# Mutating a nanobody against a DUF771 protein

The target is a DUF771 domain-containing protein from Bacillales.

Target sequence: MQHLNVNLTIPIPEDSVLISKVELKELKKQELAGVYWNMKDLEQRIRRKSEWIKENILYPTQFRKVLDSENGGFVFYPKSKGQSWSFQASRMADFLDMHFNKIF

Starting nanobody, numbered sequentially rather than by an antibody scheme: EVQLVESGGGLVQPGGSLTLSCAASGFASNDRNEAWYRQAPGKKRELVAFILTDGFTNYMDSVKGRFTISRDNAKNSVYLQMNSLRAEDTAVYYCAALDKLTMELSWGQGTLVTVSS

Predicted structure:
């Protein structure tokens, strides 16, 4: 049996790196670790205004029951003037990925 | 091809317990969001419990303290332990999973839980 060994050098551009798909996924996952969003951050992520987000995601009872930090969730719902919305970014992103189609 | 198969439903008396199982196949990875929904006759499907990719869980108010969602990645399965069952828990229970690699949402065919004396 014969075989041919081939030695190749494939240059990687200086502005690029090789990473596995697993490593890329982990880097994207780490992007949100420890991050908390305010309402403006959430607006930018979803590309919807706060009124739409409140009406379709935050205030519907089916979602509020599981999102509100007072019910064990990861969203702080303001209760008085001067309080601000706060969202745990990684969990909010995960939740939206799965349940976003339920809003429409 | 992704498949979710529920099992463990049946008839149980009030105060009893059931364990629902959802066996998954065909997913590209173990990186999944999973949830249990239920639909009672004549009612809208409602979210019962969910488990996020990092293992975070939460539940609708009416089942907190009675139901527990868990995931076994080695068996590609998600479970719903239902304790202290009540007549209002009667419904068809569906598992759902989102594959975070493909962003595709899949549903099982459902398993009936009947709580009756």
């Amino acid at each position: 049996m014969q075989h041919l060994n081939v030695n190749l050098t494939i240059p990687i551009p200086e502005d690029s790196v090789l990473i596995s798909k697993v490593e890329l996924k982990e880097l994207k996952k780490q992007e949100l670790a420890g991050v908390y969003w305010n309402m403006k951050d959430l607006e930018q992520r979803i590309r919807r205004k706060s009124e739409w987000i409140k009406e379709n995601i935050l205030y519907p009872t089916q979602f509020r029951k599981v999102l509100d930090s007072e019910n064990g969730g990861f969203v702080f719902y303001p209760k008085s003037k001067g309080q601000s919305w706060s969202f745990q970014a990684s969990r909010m992103a995960d939740f939206l990925d799965m349940h976003f189609n339920k809003i429409f | 091809e992704v498949q979710l198969v529920e099992s463990g439903g049946g008839l149980v008396q009030p105060g009893g317990s059931l364990t629902l199982s959802c066996a998954a196949s065909g997913f590209a990875s173990n990186d999944r969001n999973e949830a249990w929904y239920r639909q009672a006759p004549g009612k809208k499907r409602e979210l019962v419990a969910f488990i996020l990719t990092d293992g975070f869980t939460n539940y609708m108010d009416s089942v907190k303290g009675r139901f527990t969602i868990s995931r076994d990645n080695a068996k590609n399965s998600v479970y719903l332990q239902m304790n202290s069952l009540r007549a209002e828990d009667t419904a068809v229970y569906y598992c759902a999973a989102l594959d975070k690699l493909t962003m595709e949402l899949s549903w099982g065919q459902g398993t009936l839980v009947t709580v009756s004396s």

All structures and mutation effects here are computed predictions, not measurements.

## Trial 1: valine in place of Glu34

Is a nanobody with valine in place of Glu34 a better binder than the reference, meaning the best design so far?

Result: No, it is predicted to be far poorer. Glu34, in the binder's CDR1 loop, only grazes the target's Met98, yet the valine variant has no reliable bound pose. That faint contact does not explain so large a loss.

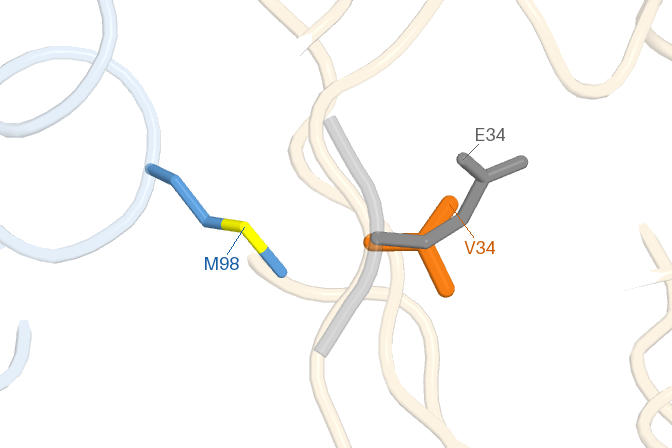
Valine (orange) in place of Glu34 (gray), laid onto the earlier design's pose, with target Met98 (blue). These views use one predicted model apiece and draw its polar contacts as dashes; the description keeps to bonds found in a majority of the models.

## Trial 2: asparagine in place of Thr53

What happens to binding with asparagine in place of Thr53?

Result: Predicted binding decreases. In the reference, this CDR2 threonine rests against the target's Asp94 and hydrogen-bonds to it. Asparagine can also donate hydrogen bonds, but its amide reaches farther and may meet the carboxylate awkwardly. The variant's position on the target is uncertain.

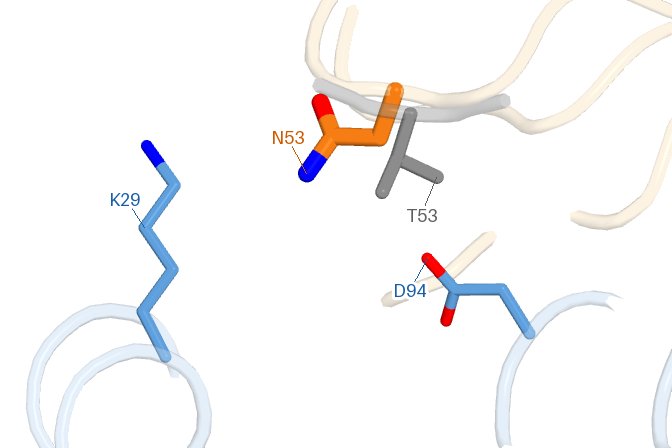
Asparagine in place of Thr53, with target Lys29 and Asp94.

## Trial 3: isoleucine in place of Phe50

Does isoleucine in place of Phe50 give better affinity than the reference has?

Result: No, the computed affinity is about equal, so Phe50 stays. This CDR2 ring lies against the target's Val66, Phe74 and Phe95, whereas isoleucine reaches only Val66. A smaller hydrophobic side chain seems sufficient for this nonpolar patch.

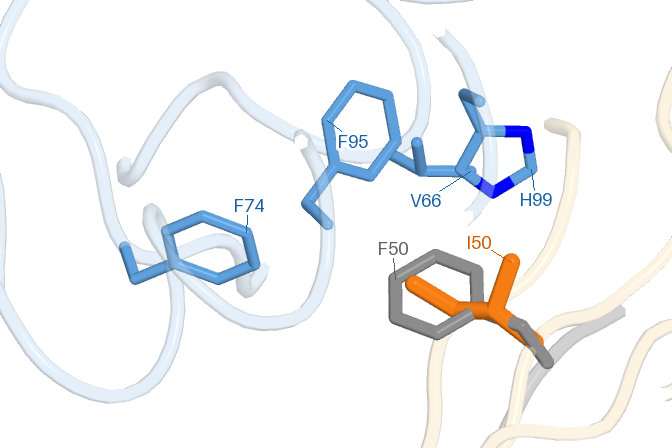
Isoleucine in place of Phe50, with target Val66, Phe74, Phe95 and His99.

## Trial 4: glutamine in place of Phe50

Would glutamine in place of Phe50 make a better binder?

Result: No, the prediction is a much poorer one, with no dependable pose. Since isoleucine is tolerated, losing the ring is unlikely to be the whole problem. More probably, a polar amide is costly to bury against the target's Val66, Phe74 and Phe95.

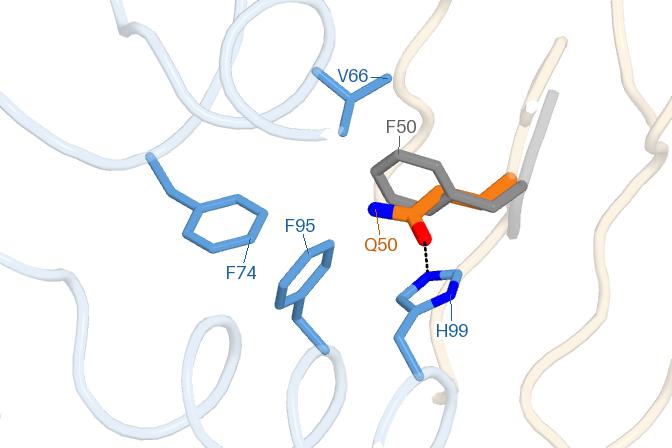
Glutamine in place of Phe50, with target Val66, Phe74, Phe95 and His99.

## Trial 5: serine in place of Thr53

How does binding respond to serine in place of Thr53?

Result: Modelled binding decreases, and the pose becomes doubtful. Serine keeps the hydroxyl that threonine offers the target's Asp94 but lacks the methyl group. With asparagine also falling short, threonine's branched shape may matter, both for packing and for aiming the hydroxyl.

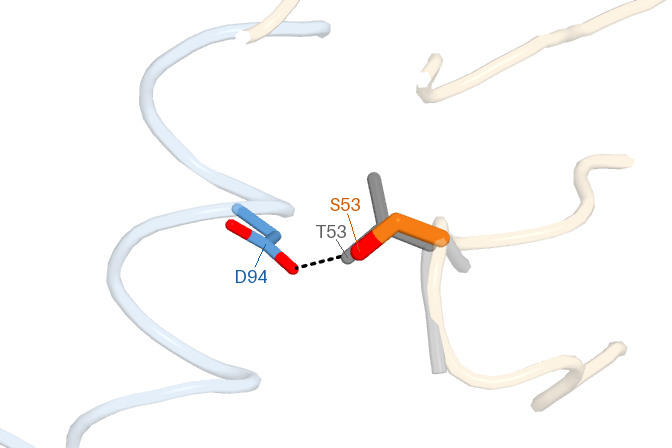
Serine in place of Thr53, with target Asp94.

## Trial 6: phenylalanine in place of Glu34

Is affinity any higher with phenylalanine in place of Glu34?

Result: No, predicted affinity is far lower. Glu34 hardly reaches the target's Met98, and this variant has no trustworthy pose to inspect, so contacts again give no explanation. Both a small and a large hydrophobic replacement fare badly, perhaps because glutamate supports the binder's own conformation.

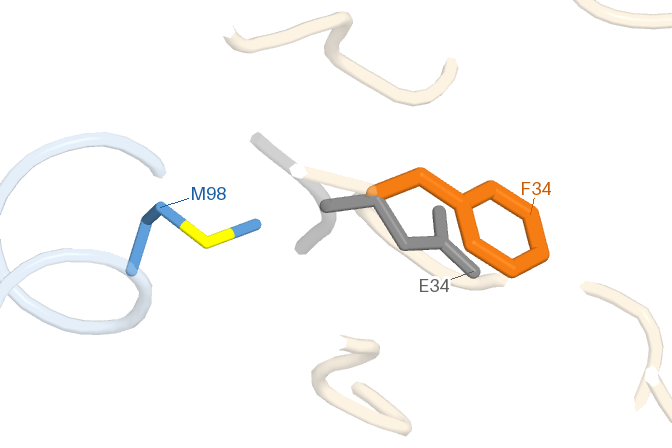
Phenylalanine in place of Glu34, with target Met98.

## Trial 7: leucine in place of Ala35

Does the version with leucine in place of Ala35 bind better than the reference?

Result: No, it is expected to bind far worse. Ala35, at the end of CDR1, sits against the target's Met98. Where a methyl group already reaches the target, leucine probably has too little room, though the variant cannot be placed well enough to confirm a clash.

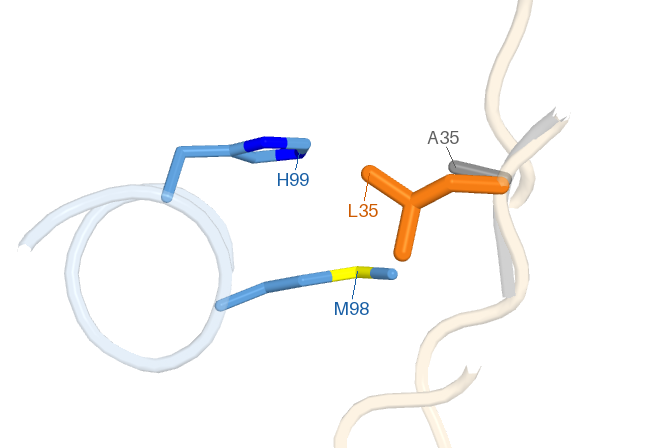
Leucine in place of Ala35, laid onto the earlier design's pose, with target Met98 and His99.

## Trial 8: tyrosine in place of Asp31

What does tyrosine in place of Asp31 do to binding?

Result: Predicted binding increases, and this design becomes the reference. Asp31 in CDR1 touches the target's Lys25 and forms a salt bridge with it. Tyrosine gives up the charge pairing but lies against both Lys25 and Lys29, whose long hydrocarbon stems can suit an aromatic ring.

Elsewhere, the backbone of binder Ala28 gains a hydrogen bond to target Lys21, and binder Leu101 settles against target Leu24 and Lys25. The benefit may come from this broader fit along the helix.

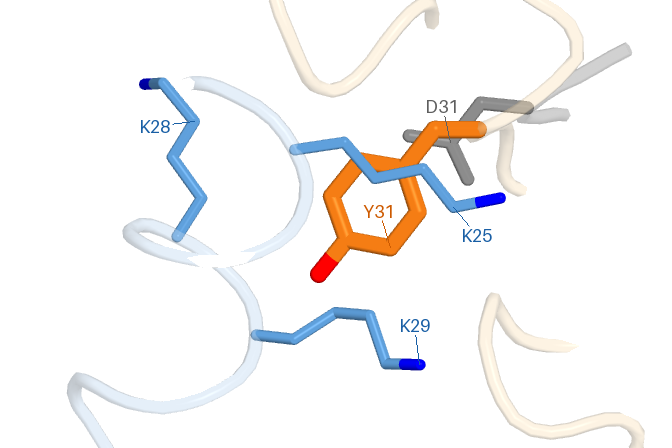
Tyrosine in place of Asp31, with target Lys25, Lys28 and Lys29.

## Trial 9: threonine in place of Ala28

Does threonine in place of Ala28 raise affinity?

Result: No, modelled affinity is about the same, and alanine stays. This CDR1 position trades a backbone hydrogen bond to the target's Lys21 for packing against the same lysine, apparently an even exchange.

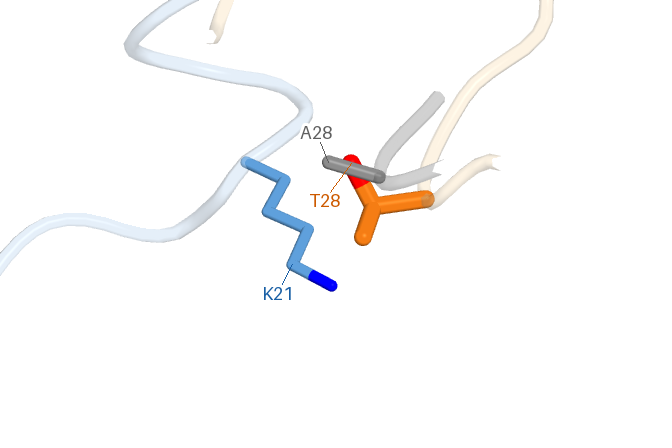
Threonine in place of Ala28, with target Lys21.

## Trial 10: valine in place of Asn33

Is the nanobody a better binder with valine in place of Asn33?

Result: Yes, it is predicted to be better, and Val33 joins Tyr31 in the reference. Asn33 in CDR1 contacts the target's Asp94 and Met98 and hydrogen-bonds to the backbone of Asp94. Valine loses that bond but still touches both residues. Meanwhile, binder Leu52 gains contact with target Phe74, and binder Ala35 loses contact with Met98.

A compact nonpolar side chain plausibly suits the neighbouring methionine and costs less to remove from water than an amide does.

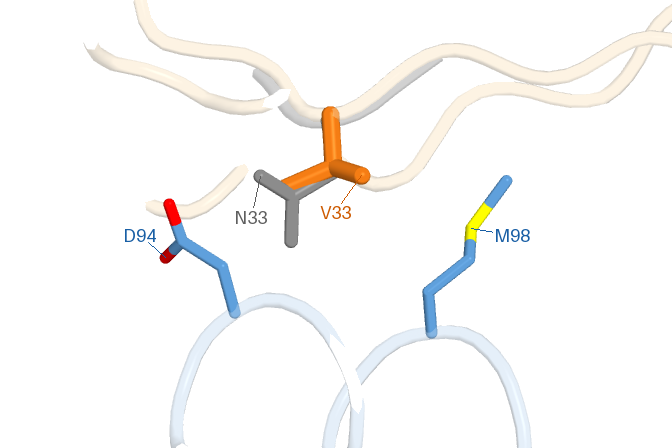
Valine in place of Asn33, with target Asp94 and Met98.

## Trial 11: aspartate in place of Asn30

What happens to binding with aspartate in place of Asn30?

Result: Computed binding stays put, so Asn30 remains. Its hydrogen bond from CDR1 to the target's Lys25 becomes a salt bridge with aspartate. The added attraction may be offset by the cost of drawing a charged group partly out of water.

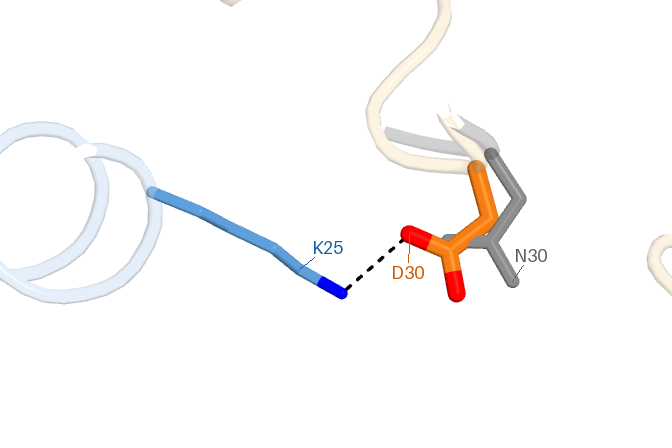
Aspartate in place of Asn30, with target Lys25.

## Trial 12: threonine in place of Ala28, alongside Val33

Now that the reference carries Val33, does threonine in place of Ala28 give better affinity?

Result: No, predicted affinity is again about equal, and the mutation is set aside. Here alanine only brushes the target's Lys21, while threonine leans on it and forms a hydrogen bond. Holding a flexible lysine in place may cost about as much as these contacts return.

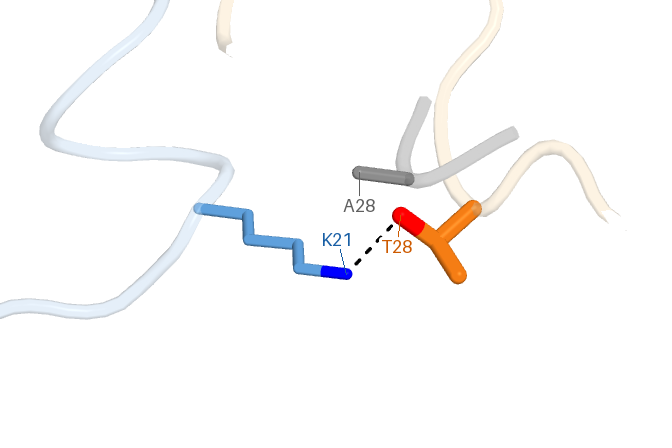
Threonine in place of Ala28, with target Lys21.

## Trial 13: tryptophan in place of Tyr31

Would tryptophan in place of Tyr31 make a better binder than the reference?

Result: No, the two are predicted to be on par, and tyrosine stays. The larger ring keeps contact with the target's Lys25 and Lys29 and extends to Lys28, but the backbone of binder Lys100 loses its hydrogen bond to Lys28. These changes may cancel, leaving either aromatic side chain suitable.

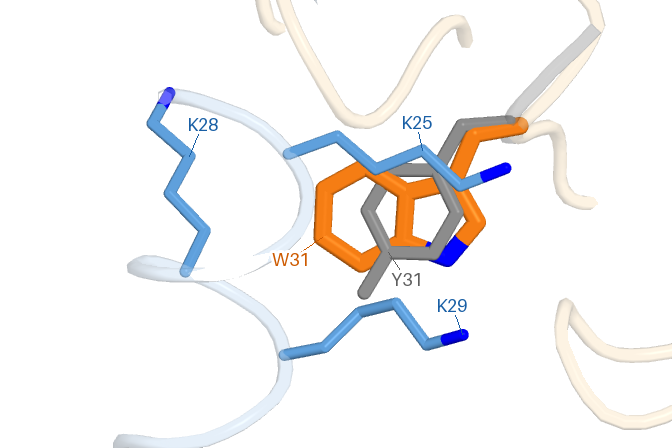
Tryptophan in place of Tyr31, with target Lys25, Lys28 and Lys29.

## Trial 14: phenylalanine in place of Asp54

How does phenylalanine in place of Asp54 affect binding?

Result: Predicted binding falls sharply, and no convincing pose emerges. Asp54 in CDR2 nestles against the target's Arg91 and forms a salt bridge with it. Phenylalanine removes the charge and adds bulk, and either could be responsible. Trading a salt bridge for a ring helps at binder position 31, but that lesson does not carry over here.

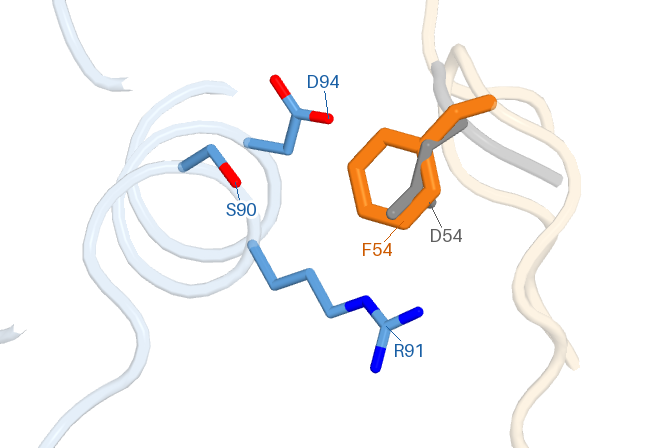
Phenylalanine in place of Asp54, laid onto the earlier design's pose, with target Ser90, Arg91 and Asp94.

## Trial 15: aspartate in place of Phe56

Does aspartate in place of Phe56 improve on the reference's affinity?

Result: No, computed affinity is far poorer, and the pose is unreliable. Phe56 in CDR2 covers the target's Gly73, Phe74 and Arg91. Aspartate could in principle pair with the arginine, but a short, charged side chain is probably a poor substitute for the ring's broad surface.

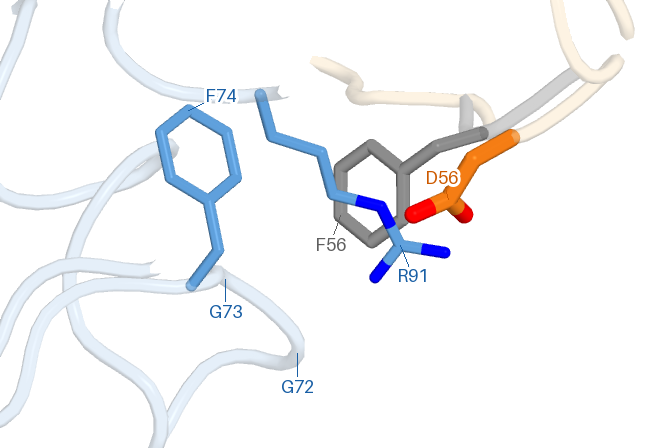
Aspartate in place of Phe56, laid onto the earlier design's pose, with target Gly72, Gly73, Phe74 and Arg91.

## Trial 16: isoleucine in place of Phe56

Is the version with isoleucine in place of Phe56 a better binder?

Result: No, it is modelled as much poorer, with no clear placement on the target. Isoleucine is hydrophobic and stands in for phenylalanine at binder position 50. The surface formed by target Gly73, Phe74 and Arg91 seems to be more particular about shape.

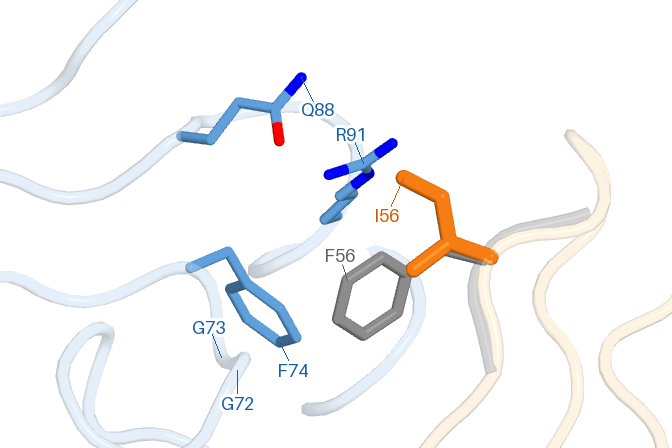
Isoleucine in place of Phe56, laid onto the earlier design's pose, with target Gly72, Gly73, Phe74, Gln88 and Arg91.

## Trial 17: leucine in place of Phe56

What becomes of binding with leucine in place of Phe56?

Result: Expected binding drops steeply, again without a credible pose. Leucine branches farther from the backbone than isoleucine, yet it too falls well short. Taken together, the replacements suggest a need for a flat aromatic ring, which can lie close to target Gly73 while meeting Phe74 and Arg91.

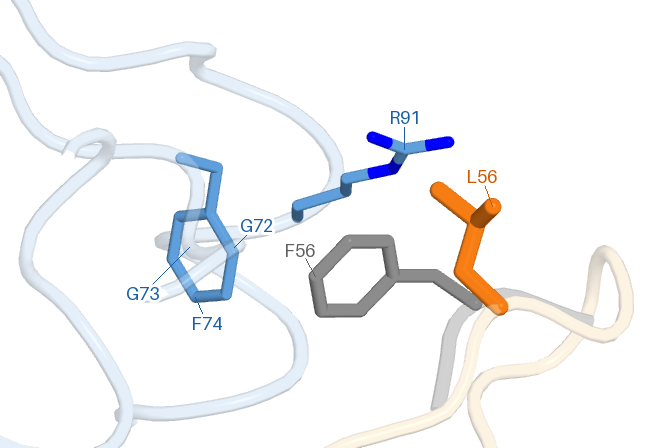
Leucine in place of Phe56, laid onto the earlier design's pose, with target Gly72, Gly73, Phe74 and Arg91.

## Trial 18: alanine in place of Leu101

Does alanine in place of Leu101 give the binder better affinity?

Result: No, predicted affinity is poorer, so leucine stays. Leu101 in CDR3 lies along the target's Lys21, Leu24 and Lys25, and its backbone hydrogen-bonds to Lys28. Alanine keeps no consistent contact with the target, and the backbone bond from binder Lys100 to Lys28 also disappears. The leucine side chain probably anchors this part of the loop to the helix.

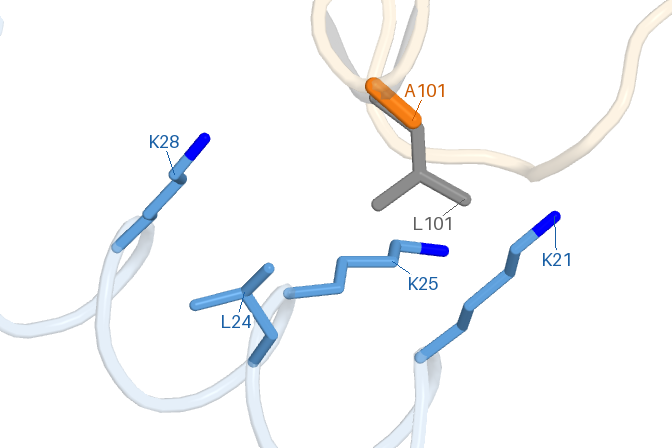
Alanine in place of Leu101, with target Lys21, Leu24, Lys25 and Lys28.

## The design with tyrosine in place of Asp31 and valine in place of Asn33

The best design carries just these two CDR1 mutations and is predicted to bind far better than the starting nanobody, with a confidently modelled interface.

Final sequence: EVQLVESGGGLVQPGGSLTLSCAASGFASNYRVEAWYRQAPGKKRELVAFILTDGFTNYMDSVKGRFTISRDNAKNSVYLQMNSLRAEDTAVYYCAALDKLTMELSWGQGTLVTVSS

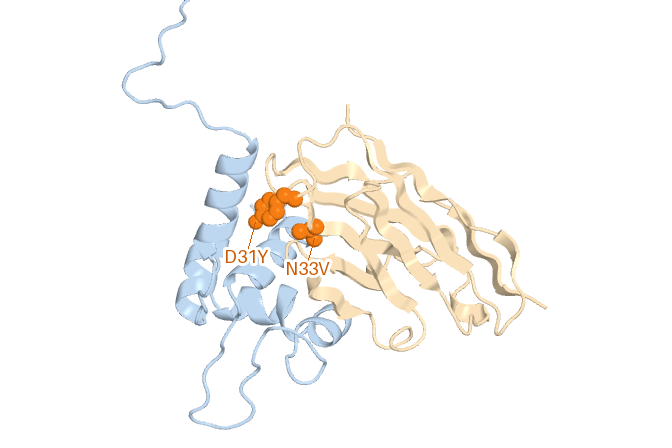
The whole final complex, with the target in pale blue, the binder in pale orange and the changed side chains, Tyr31 and Val33, as orange spheres.

## What this target wants from a binder

Along the target's lysine-rich helix, from Lys21 to Lys29, the predictions favor broad packing: tyrosine or tryptophan at binder position 31 and leucine at 101. A new hydrogen bond at binder position 28 or a salt bridge at 30 brings no clear gain.

Around target Arg91, Asp94 and Met98, they favor a binder with compact valine at 33, small alanine at 35, hydrogen-bonding threonine at 53 and negatively charged aspartate at 54. Near target Phe74, they favor phenylalanine at binder position 56 and a hydrophobic residue, either phenylalanine or isoleucine, at 50. Binder Tyr37 also hydrogen-bonds to target His99, and binder Lys100 forms salt bridges with target Asp94 and Asp97, though no trial tests their importance.

The predictions argue against giving the binder a polar residue at 50, extra bulk at 35, a ring at 54, a nonaromatic residue at 56 or a trimmed side chain at 101. They also favor keeping Thr53 over even its close relative serine, and leaving Glu34 alone, however little it touches the target.